A phenylalanine sits in a small helical stretch near the N terminus of the minor capsid protein, the target in this exercise. It follows a proline-containing loop, and together with several nearby strands these form the site addressed by a helical minibinder of 93 residues. All structures and outcomes described here were computed, and none was checked by experiment.

Target sequence: MNANSPIPVFVLVHNVIVQETHNKSSPANSIYDDNQPTNHEINRVRVQPVNKKELSSQIPTIQGYNYILFIDRINSINQDNYLPQIDDTVIFDGQKHTITQISAVYSLEKEPHHWEVLLT

Starting binder sequence: QSEKEKNKEADLLAEEVRKELNKYYGGKIKEEDVDDIADEFLEAMKKSKSLKEFKEAAEKISEKYKGKFEKKFLENIKSRFTFYARIIFNRNQ

Computed backbone of the complex, before any changes:
């Protein structure tokens, strides 16, 4: 097989804001146009709790996370085309979470099928 | 949250699995066989109370059909349902 269907939109019911971990340029040494976005809205995503009992045999060393964020390459709406990075803040339902891990999940194609983002 | 809402989502996700697999395995595996096996996984999703229970049931379904269908097909249908089960069983609990 190697079915490559995107995550269906009807389960991608959430929206998040991803705040870049941003090193302000040193005030004495900003040499670029400062039009950098600090917030990136990503729509049609899925945020859900992590069941740590189900993960105990698979990732025994990962700690400090409570949620997983699914971003689908095709069906999620990422207007800025910004890929979240470790240590970024994710705002969901008015709460801030820190990204601790990002995994690209591949199927048949060269590009990732979706991303799984672990959050505090 | 409700069992009714879980079962509604499971029905919709199983239909997505049936459509995709019948598209990719058309001409190699009868549509009736794909649908029947998918229905077994769907019923396992509805009966199971946890992802662990579903994974155990999914292995039993795969073993039931071992030797009757290509190993790759059985791995693929199990994999698609198991991914969707991750969504179903952890969405609200």

The starting model met the target mainly through two helices. On binder helix 1, L12 and L13 lay against that phenylalanine, target F10, while E20 reached the N-terminal loop. On helix 4, binder F83, Y84 and I87 made nonpolar contacts, and R86 paired with target E116. Each new design was made from the best one so far, the current lead, and compared with it. Swaps always refer to binder residues.

The first design, L13->V, gave a large predicted loss. Leucine had rested against target P8 and F10, whereas with valine the binder could not be placed on the target with confidence. Valine is also nonpolar, but it is shorter and branches at the beta carbon, close to the backbone. It probably could not fill the same space, and beta branching is also less favorable in a helix.

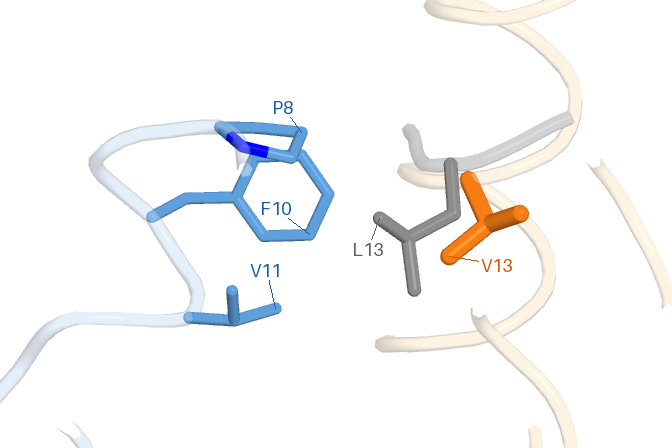
The L13->V swap beside target P8, F10 and V11, with the old side chain in gray, the new one in orange and target residues in blue. Here and below, any dashes link polar atoms that lie close in one sampled model; the description keeps to bonds found in a majority of the models.

With E20->H, predicted binding was reduced. The glutamate had formed hydrogen bonds to the backbone of target N4 and S5 and to the S5 side chain. Histidine still touched target A3 and S5, but its hydrogen bonding moved to the A3 backbone. New contacts from binder R80 to target S5 and from binder N90 to target Q48 did not make up the difference. A flexible side chain ending in a carboxylate seems better suited than a ring to gathering the hydrogen bond donors of this loop.

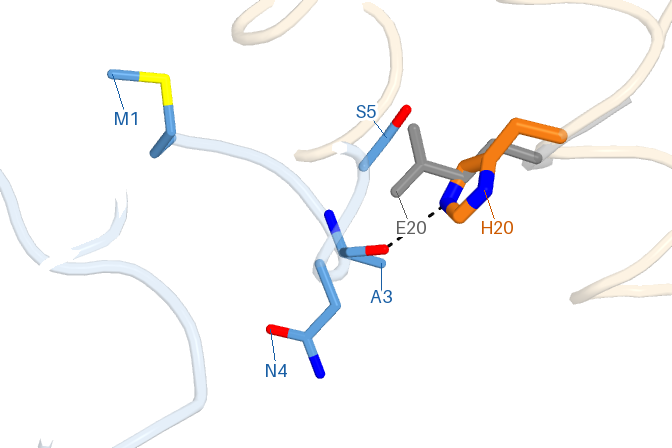
The E20->H swap with target M1, A3, N4 and S5.

The next design combined L51->M and R80->Y, and the predicted loss was large. Binder L51, on helix 3, had touched target E54, and binder R80, on helix 4, had touched target A3. No reliable complex emerged after the swaps. A bulky ring might have crowded the target's N terminus, or methionine might have disturbed helix 3, but the two effects could not be separated.

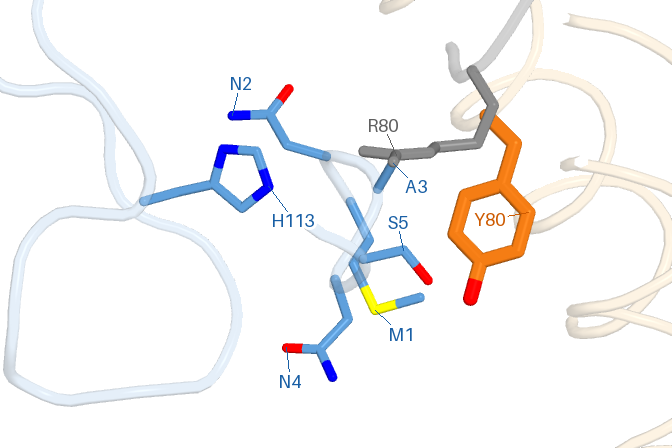
The R80->Y swap with target residues M1 through S5 and H113.

R80->E, made alone, also reduced predicted binding, though less severely. Glutamate kept the contact with target A3, but binder E20 lost its hydrogen bond to the backbone of target S5. Since positions 20 and 80 both bordered A3, an added negative charge may have unsettled E20. A swap can preserve its own contact and still cost one elsewhere.

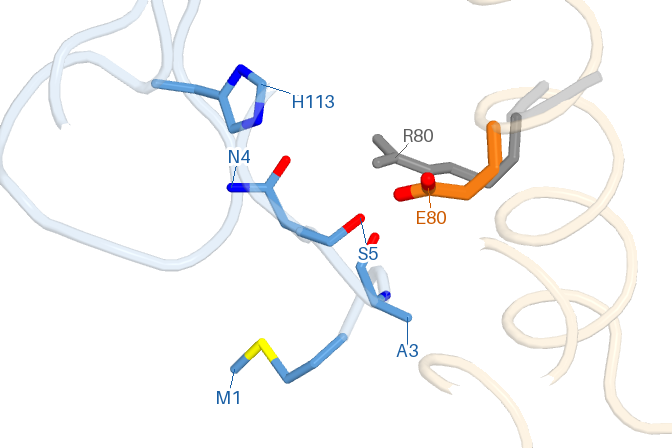
The R80->E swap with target M1, A3, N4, S5 and H113.

R91->D brought a predicted gain. The arginine, in the binder's C-terminal loop, had stood close to target R46, placing like charges together. Aspartate touched target K52 and hydrogen bonded to its backbone, while the main chain at position 91 bonded to target Q48. Relief of repulsion in this positively charged region is the likely explanation. Elsewhere, binder E9, E20 and Y24 picked up contacts with target F10, N4 and L108, respectively, although E20 gave up its bond to the target S5 side chain. This design became the current lead, and D91 was carried forward.

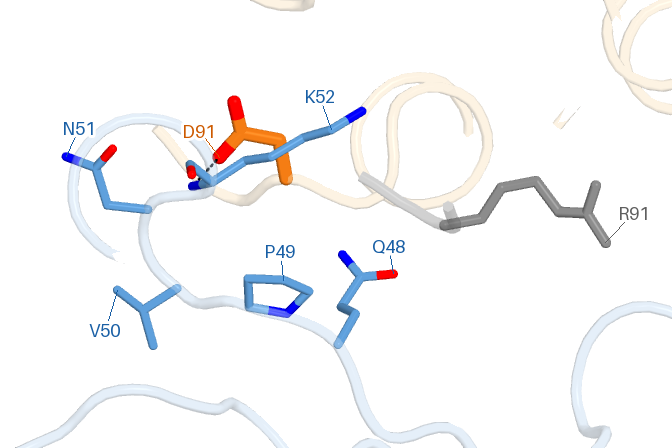
The R91->D swap with target Q48 through K52, the old binder being superposed on the new pose.

A large predicted loss followed I87->G. This helix 4 isoleucine had packed against target V11 and R46, and its backbone had hydrogen bonded to R46. With glycine, the model no longer settled on a dependable binding mode. Removing the side chain presumably left a gap in the interface, and the added flexibility may have loosened the backbone that made the hydrogen bond.

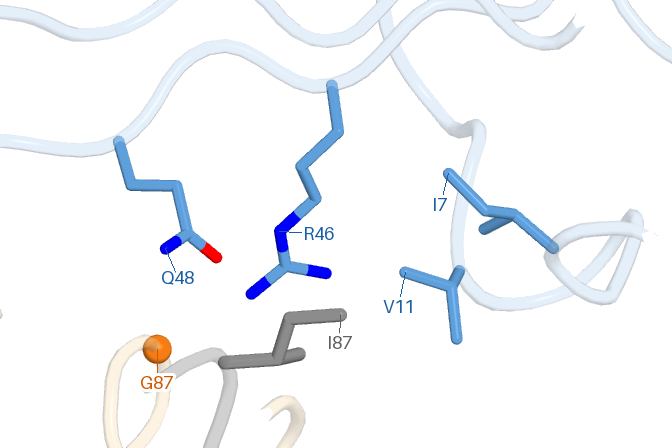
The I87->G swap with target I7, V11, R46 and Q48.

Predicted binding was sharply reduced by R86->T. Arginine had done several jobs, lying against target F70, forming a salt bridge with target E116 and bonding to target Q48 through its backbone. Threonine preserved only the backbone bond. The binder shifted, making new contacts with target R46 and M1 but losing others, including the bond from binder D91 to target Q48. The position appears to need both the reach and the charge of arginine.

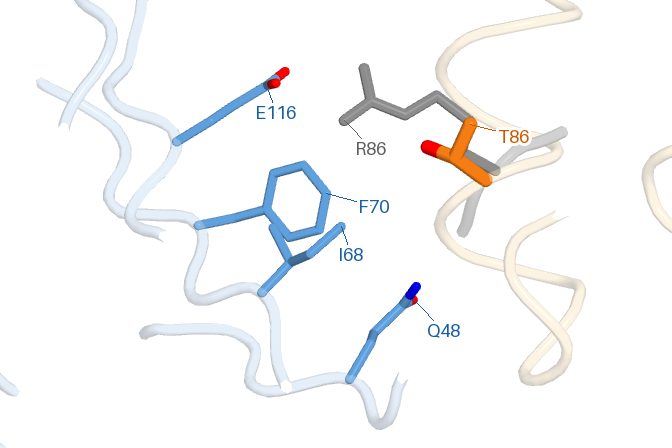
The R86->T swap with target Q48, I68, F70 and E116.

Pairing E16->Y with F83->L produced a large predicted loss. On helix 1, E16 had only grazed target S5 and P8, whereas tyrosine packed against P8 and hydrogen bonded to the backbone of target P6. On helix 4, leucine kept the phenylalanine's contacts with target I7 and H114 but lost target F70. The pose moved, with binder R80 finding target S5, S107 and H113 while binder E20 lost part of its hold on the N-terminal loop. This design alone could not show which swap was responsible.

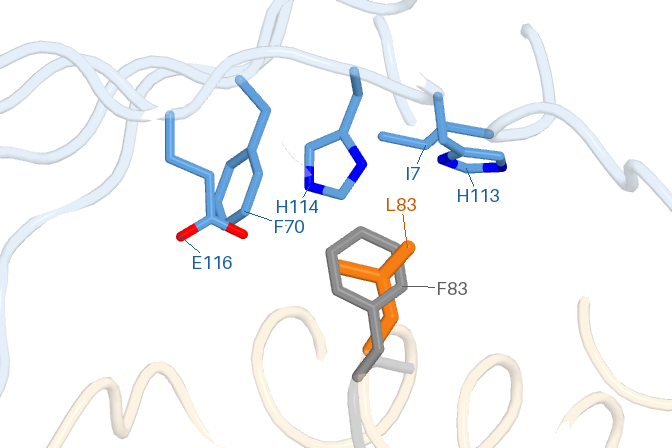
The F83->L swap with target I7, F70, H113, H114 and E116.

For Y24->P, predicted binding was again greatly reduced. The tyrosine, on helix 1, had touched target A3 and L108, and proline made no lasting contact. The binder changed position, gaining contacts through E9 and E16 but losing E20's bond to the target S5 backbone. Proline lacks the amide hydrogen needed for helical hydrogen bonding, so it may have distorted the helix as well as removing the ring.

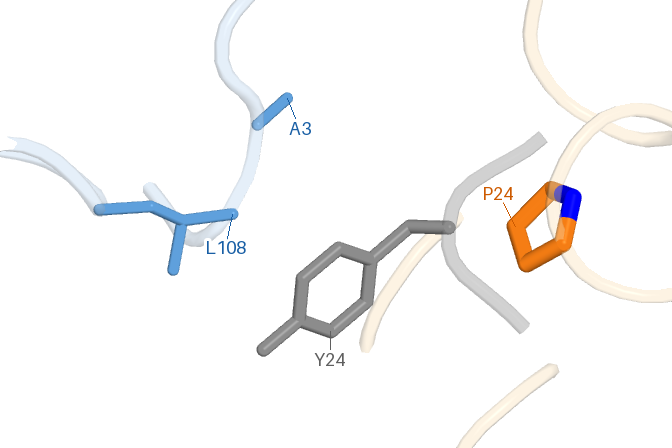
The Y24->P swap with target A3 and L108.

A design carrying R86->Y and I87->R showed a large predicted loss. Its placement was too uncertain to yield new contacts. Tyrosine could not have replaced the salt bridge to target E116, and arginine would have put a positive charge where isoleucine had met target V11 and R46. Either change could have been enough.

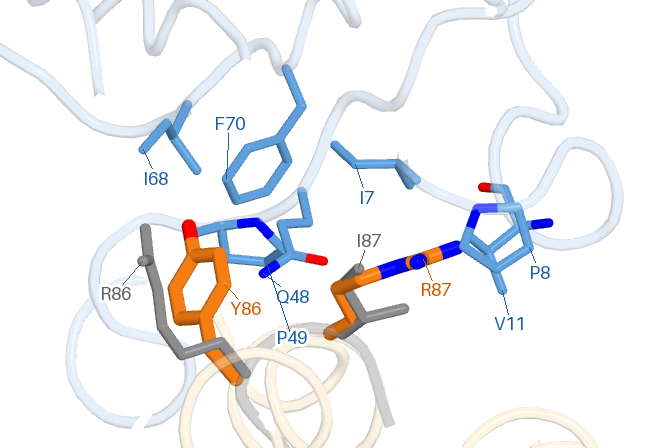
The R86->Y and I87->R swaps, superposed on the earlier pose, near target I7, V11, Q48 and F70.

When L12->M and N90->D were made together, predicted binding improved. Methionine on helix 1 kept the leucine's contact with target F10. In the C-terminal loop, N90 had only brushed target R46, Q48, P49 and K52, whereas aspartate settled against P49. Binder E9 left target F10 for V11 and formed a salt bridge with target R46, and binder L13 also reached V11, although binder E20 lost its packing against target N4 and S5. More negative charge near R46 and K52 may have helped, but neither swap could be credited alone. Both entered the current lead.

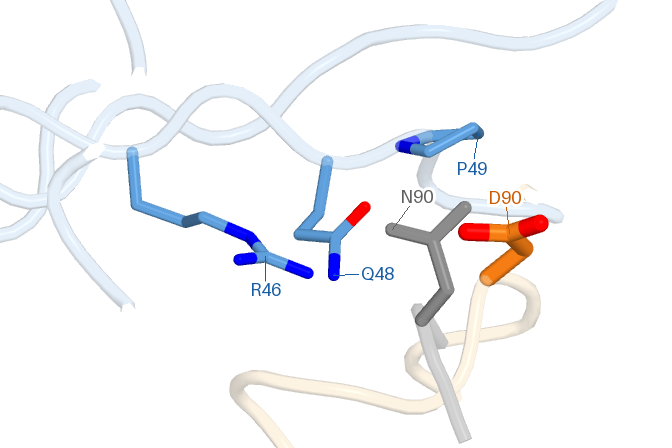
The N90->D swap with target R46, Q48 and P49.

L13->I resulted in a large predicted loss. Leucine now touched target P8, F10 and V11, but isoleucine retained only F10. Binder E9 also lost target V11, while binder Y24 gained target M1. Leucine and isoleucine have the same atoms, so size could not explain the result. Together with the valine design, it suggested that beta branching fitted this position poorly.

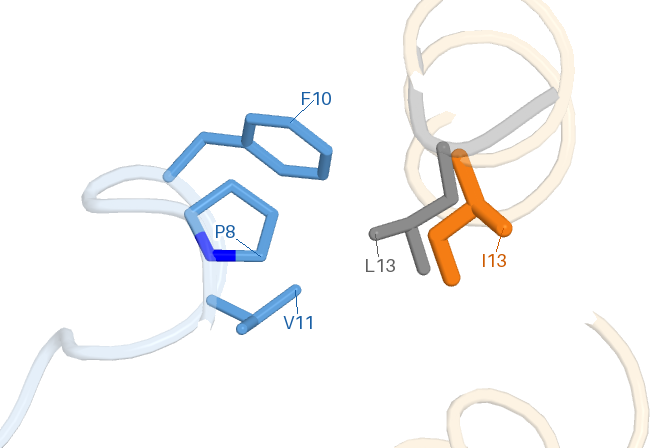
The L13->I swap with target P8, F10 and V11.

The combination of E9->D and I87->R greatly reduced predicted binding. In the current lead, binder E9 touched target V11 and paired with target R46. Binder I87 was nestled among target I7, V11, R46 and F70, with backbone bonds to R46 and Q48. The variant had no trustworthy pose. Aspartate may have been too short for the salt bridge, and arginine probably suited the largely nonpolar hollow poorly, but their shares of the loss were unknown.

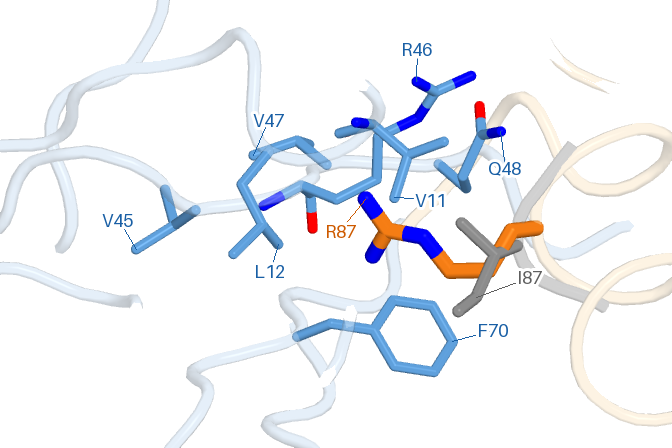
The I87->R swap, superposed on the earlier pose, near target V11, R46, Q48 and F70.

E75->S together with F83->E likewise gave a large predicted loss. Binder E75, on helix 4, had made no steady contact with the target, while binder F83 had packed against target M1, I7 and H114. The new complex could not be modelled confidently. Putting a carboxylate in place of an aromatic ring, near target E116, was the more plausible cause, though an effect of serine on the helix could not be excluded.

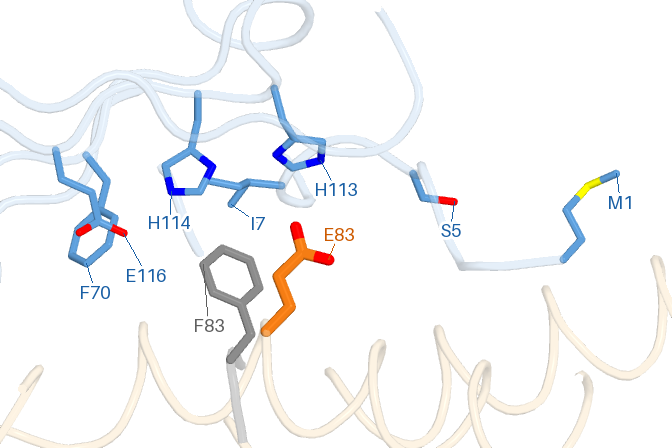
The F83->E swap with target M1, I7, F70, H114 and E116.

On its own, E16->Y yielded a predicted gain. Glutamate had been touching only target F10. Tyrosine spread across target S5, P8 and F10 and hydrogen bonded to the backbone of target P6, while binder E20 recovered its packing against target A3 and S5 and its bond to the N4 backbone. Aromatic rings pack well against proline, and a hydroxyl can satisfy an exposed carbonyl, which probably explains the fit. The result also pointed to F83->L as the source of the earlier paired loss, although the background sequence had since changed. Y16 was kept in the current lead.

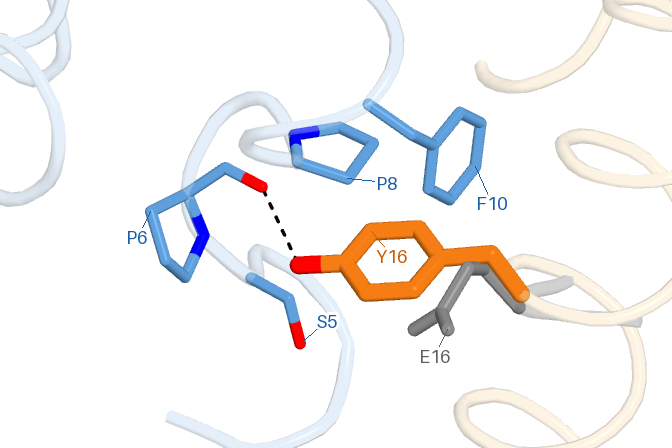
The E16->Y swap with target S5, P6, P8 and F10.

Predicted binding fell steeply with F83->R and I87->N. These binder residues had both packed against target I7, and between them also covered target V11, R46, F70 and H114. With charged and polar replacements, no credible arrangement was found. The pair had probably stripped the nonpolar center from helix 4's binding face, though neither swap was isolated.

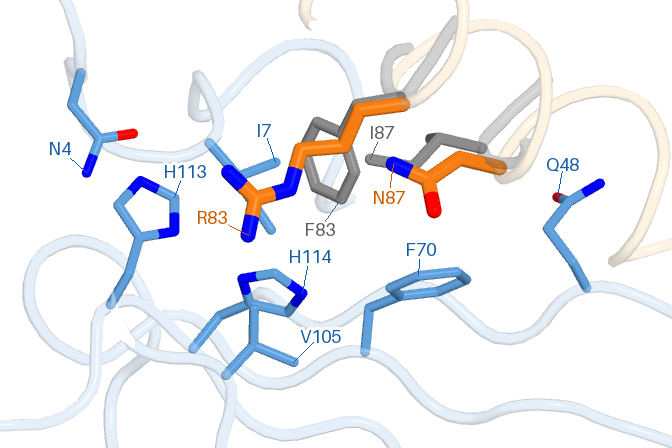
The F83->R and I87->N swaps, superposed on the earlier pose, near target I7, Q48, F70 and H114.

R80->M left predicted binding essentially unchanged. Arginine had touched target A3 and bonded to its backbone, whereas methionine hardly reached it. Binder E20 lost contacts with target A3 and N4, and binder Q1 lost a hydrogen bond to target R46. The contacts did not explain why this cost so little. Position 80 apparently could do without a positive charge, even though a negative one had been unfavorable. The current lead kept its arginine.

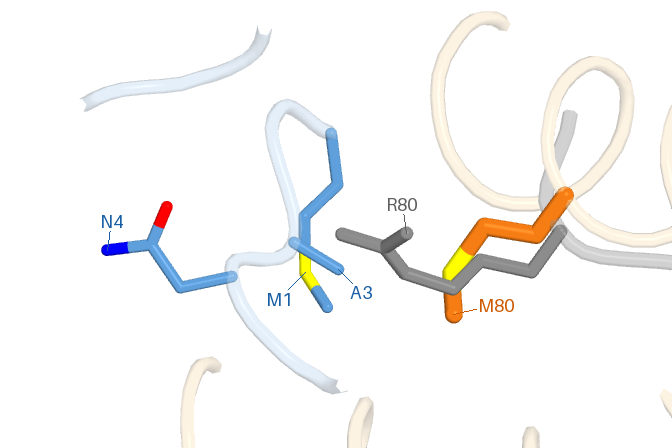
The R80->M swap with target M1, A3 and N4.

With Y84->R came a large predicted loss. The helix 4 tyrosine had lain against target P8, and the arginine variant could not be positioned reliably. A flexible, charged chain was presumably a poor substitute for a flat ring against proline. Even a residue with a modest footprint can matter greatly to the modelled complex.

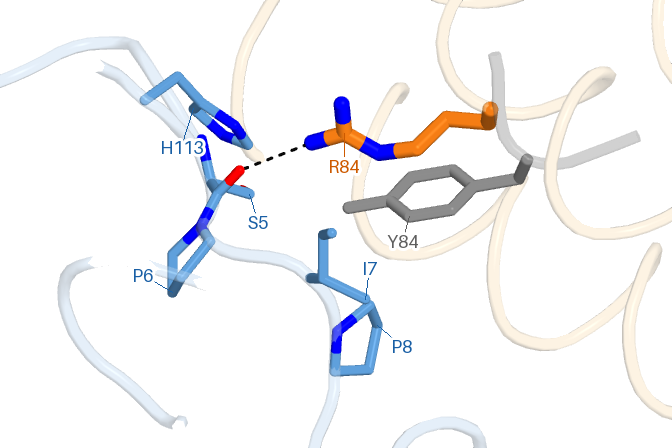
The Y84->R swap with target S5, P6, I7, P8 and H113.

The best design overall carried L12->M, E16->Y, N90->D and R91->D. It showed a large predicted gain over the starting binder, and its interface was modelled with confidence.

Final binder sequence: QSEKEKNKEADMLAEYVRKELNKYYGGKIKEEDVDDIADEFLEAMKKSKSLKEFKEAAEKISEKYKGKFEKKFLENIKSRFTFYARIIFDDNQ

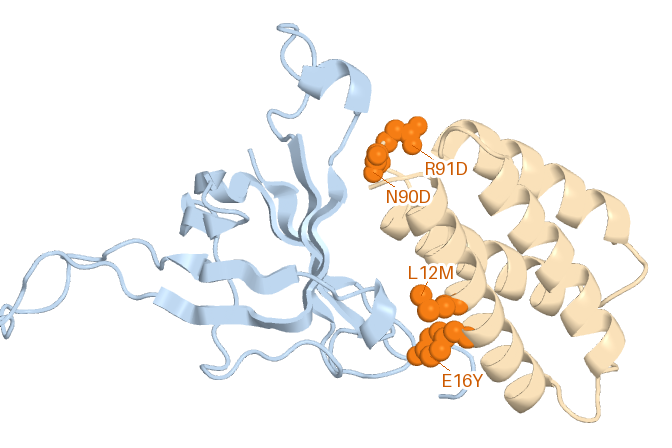
The whole final complex, with the target in pale blue, the binder in pale orange and side chains that differ from the start as orange spheres.

For this target, the predictions favored closely fitted nonpolar side chains over target I7, P8, F10 and V11. Binder helix 1 supplied leucine at 13 and tyrosine at 16, with methionine or leucine at 12 alongside. Helix 4 supplied tyrosine at 84, isoleucine at 87 and phenylalanine at 83, although the evidence for 83 came only from paired swaps.

Around that center, the predictions favored glutamate at binder position 20 for the target's N-terminal backbone and arginine at 86 for target E116. They also favored acidic residues toward target R46 and K52, most clearly aspartate at 91, with E9 and D90 fitting the same pattern. D91 kept no steady contact in the final model, so its value may have lain chiefly in replacing a repelling charge. The changes to avoid, by these predictions, were beta branching at 13, proline at 24, negative charge at 80, a short neutral residue at 86, and small, polar or charged replacements at 83, 84 and 87.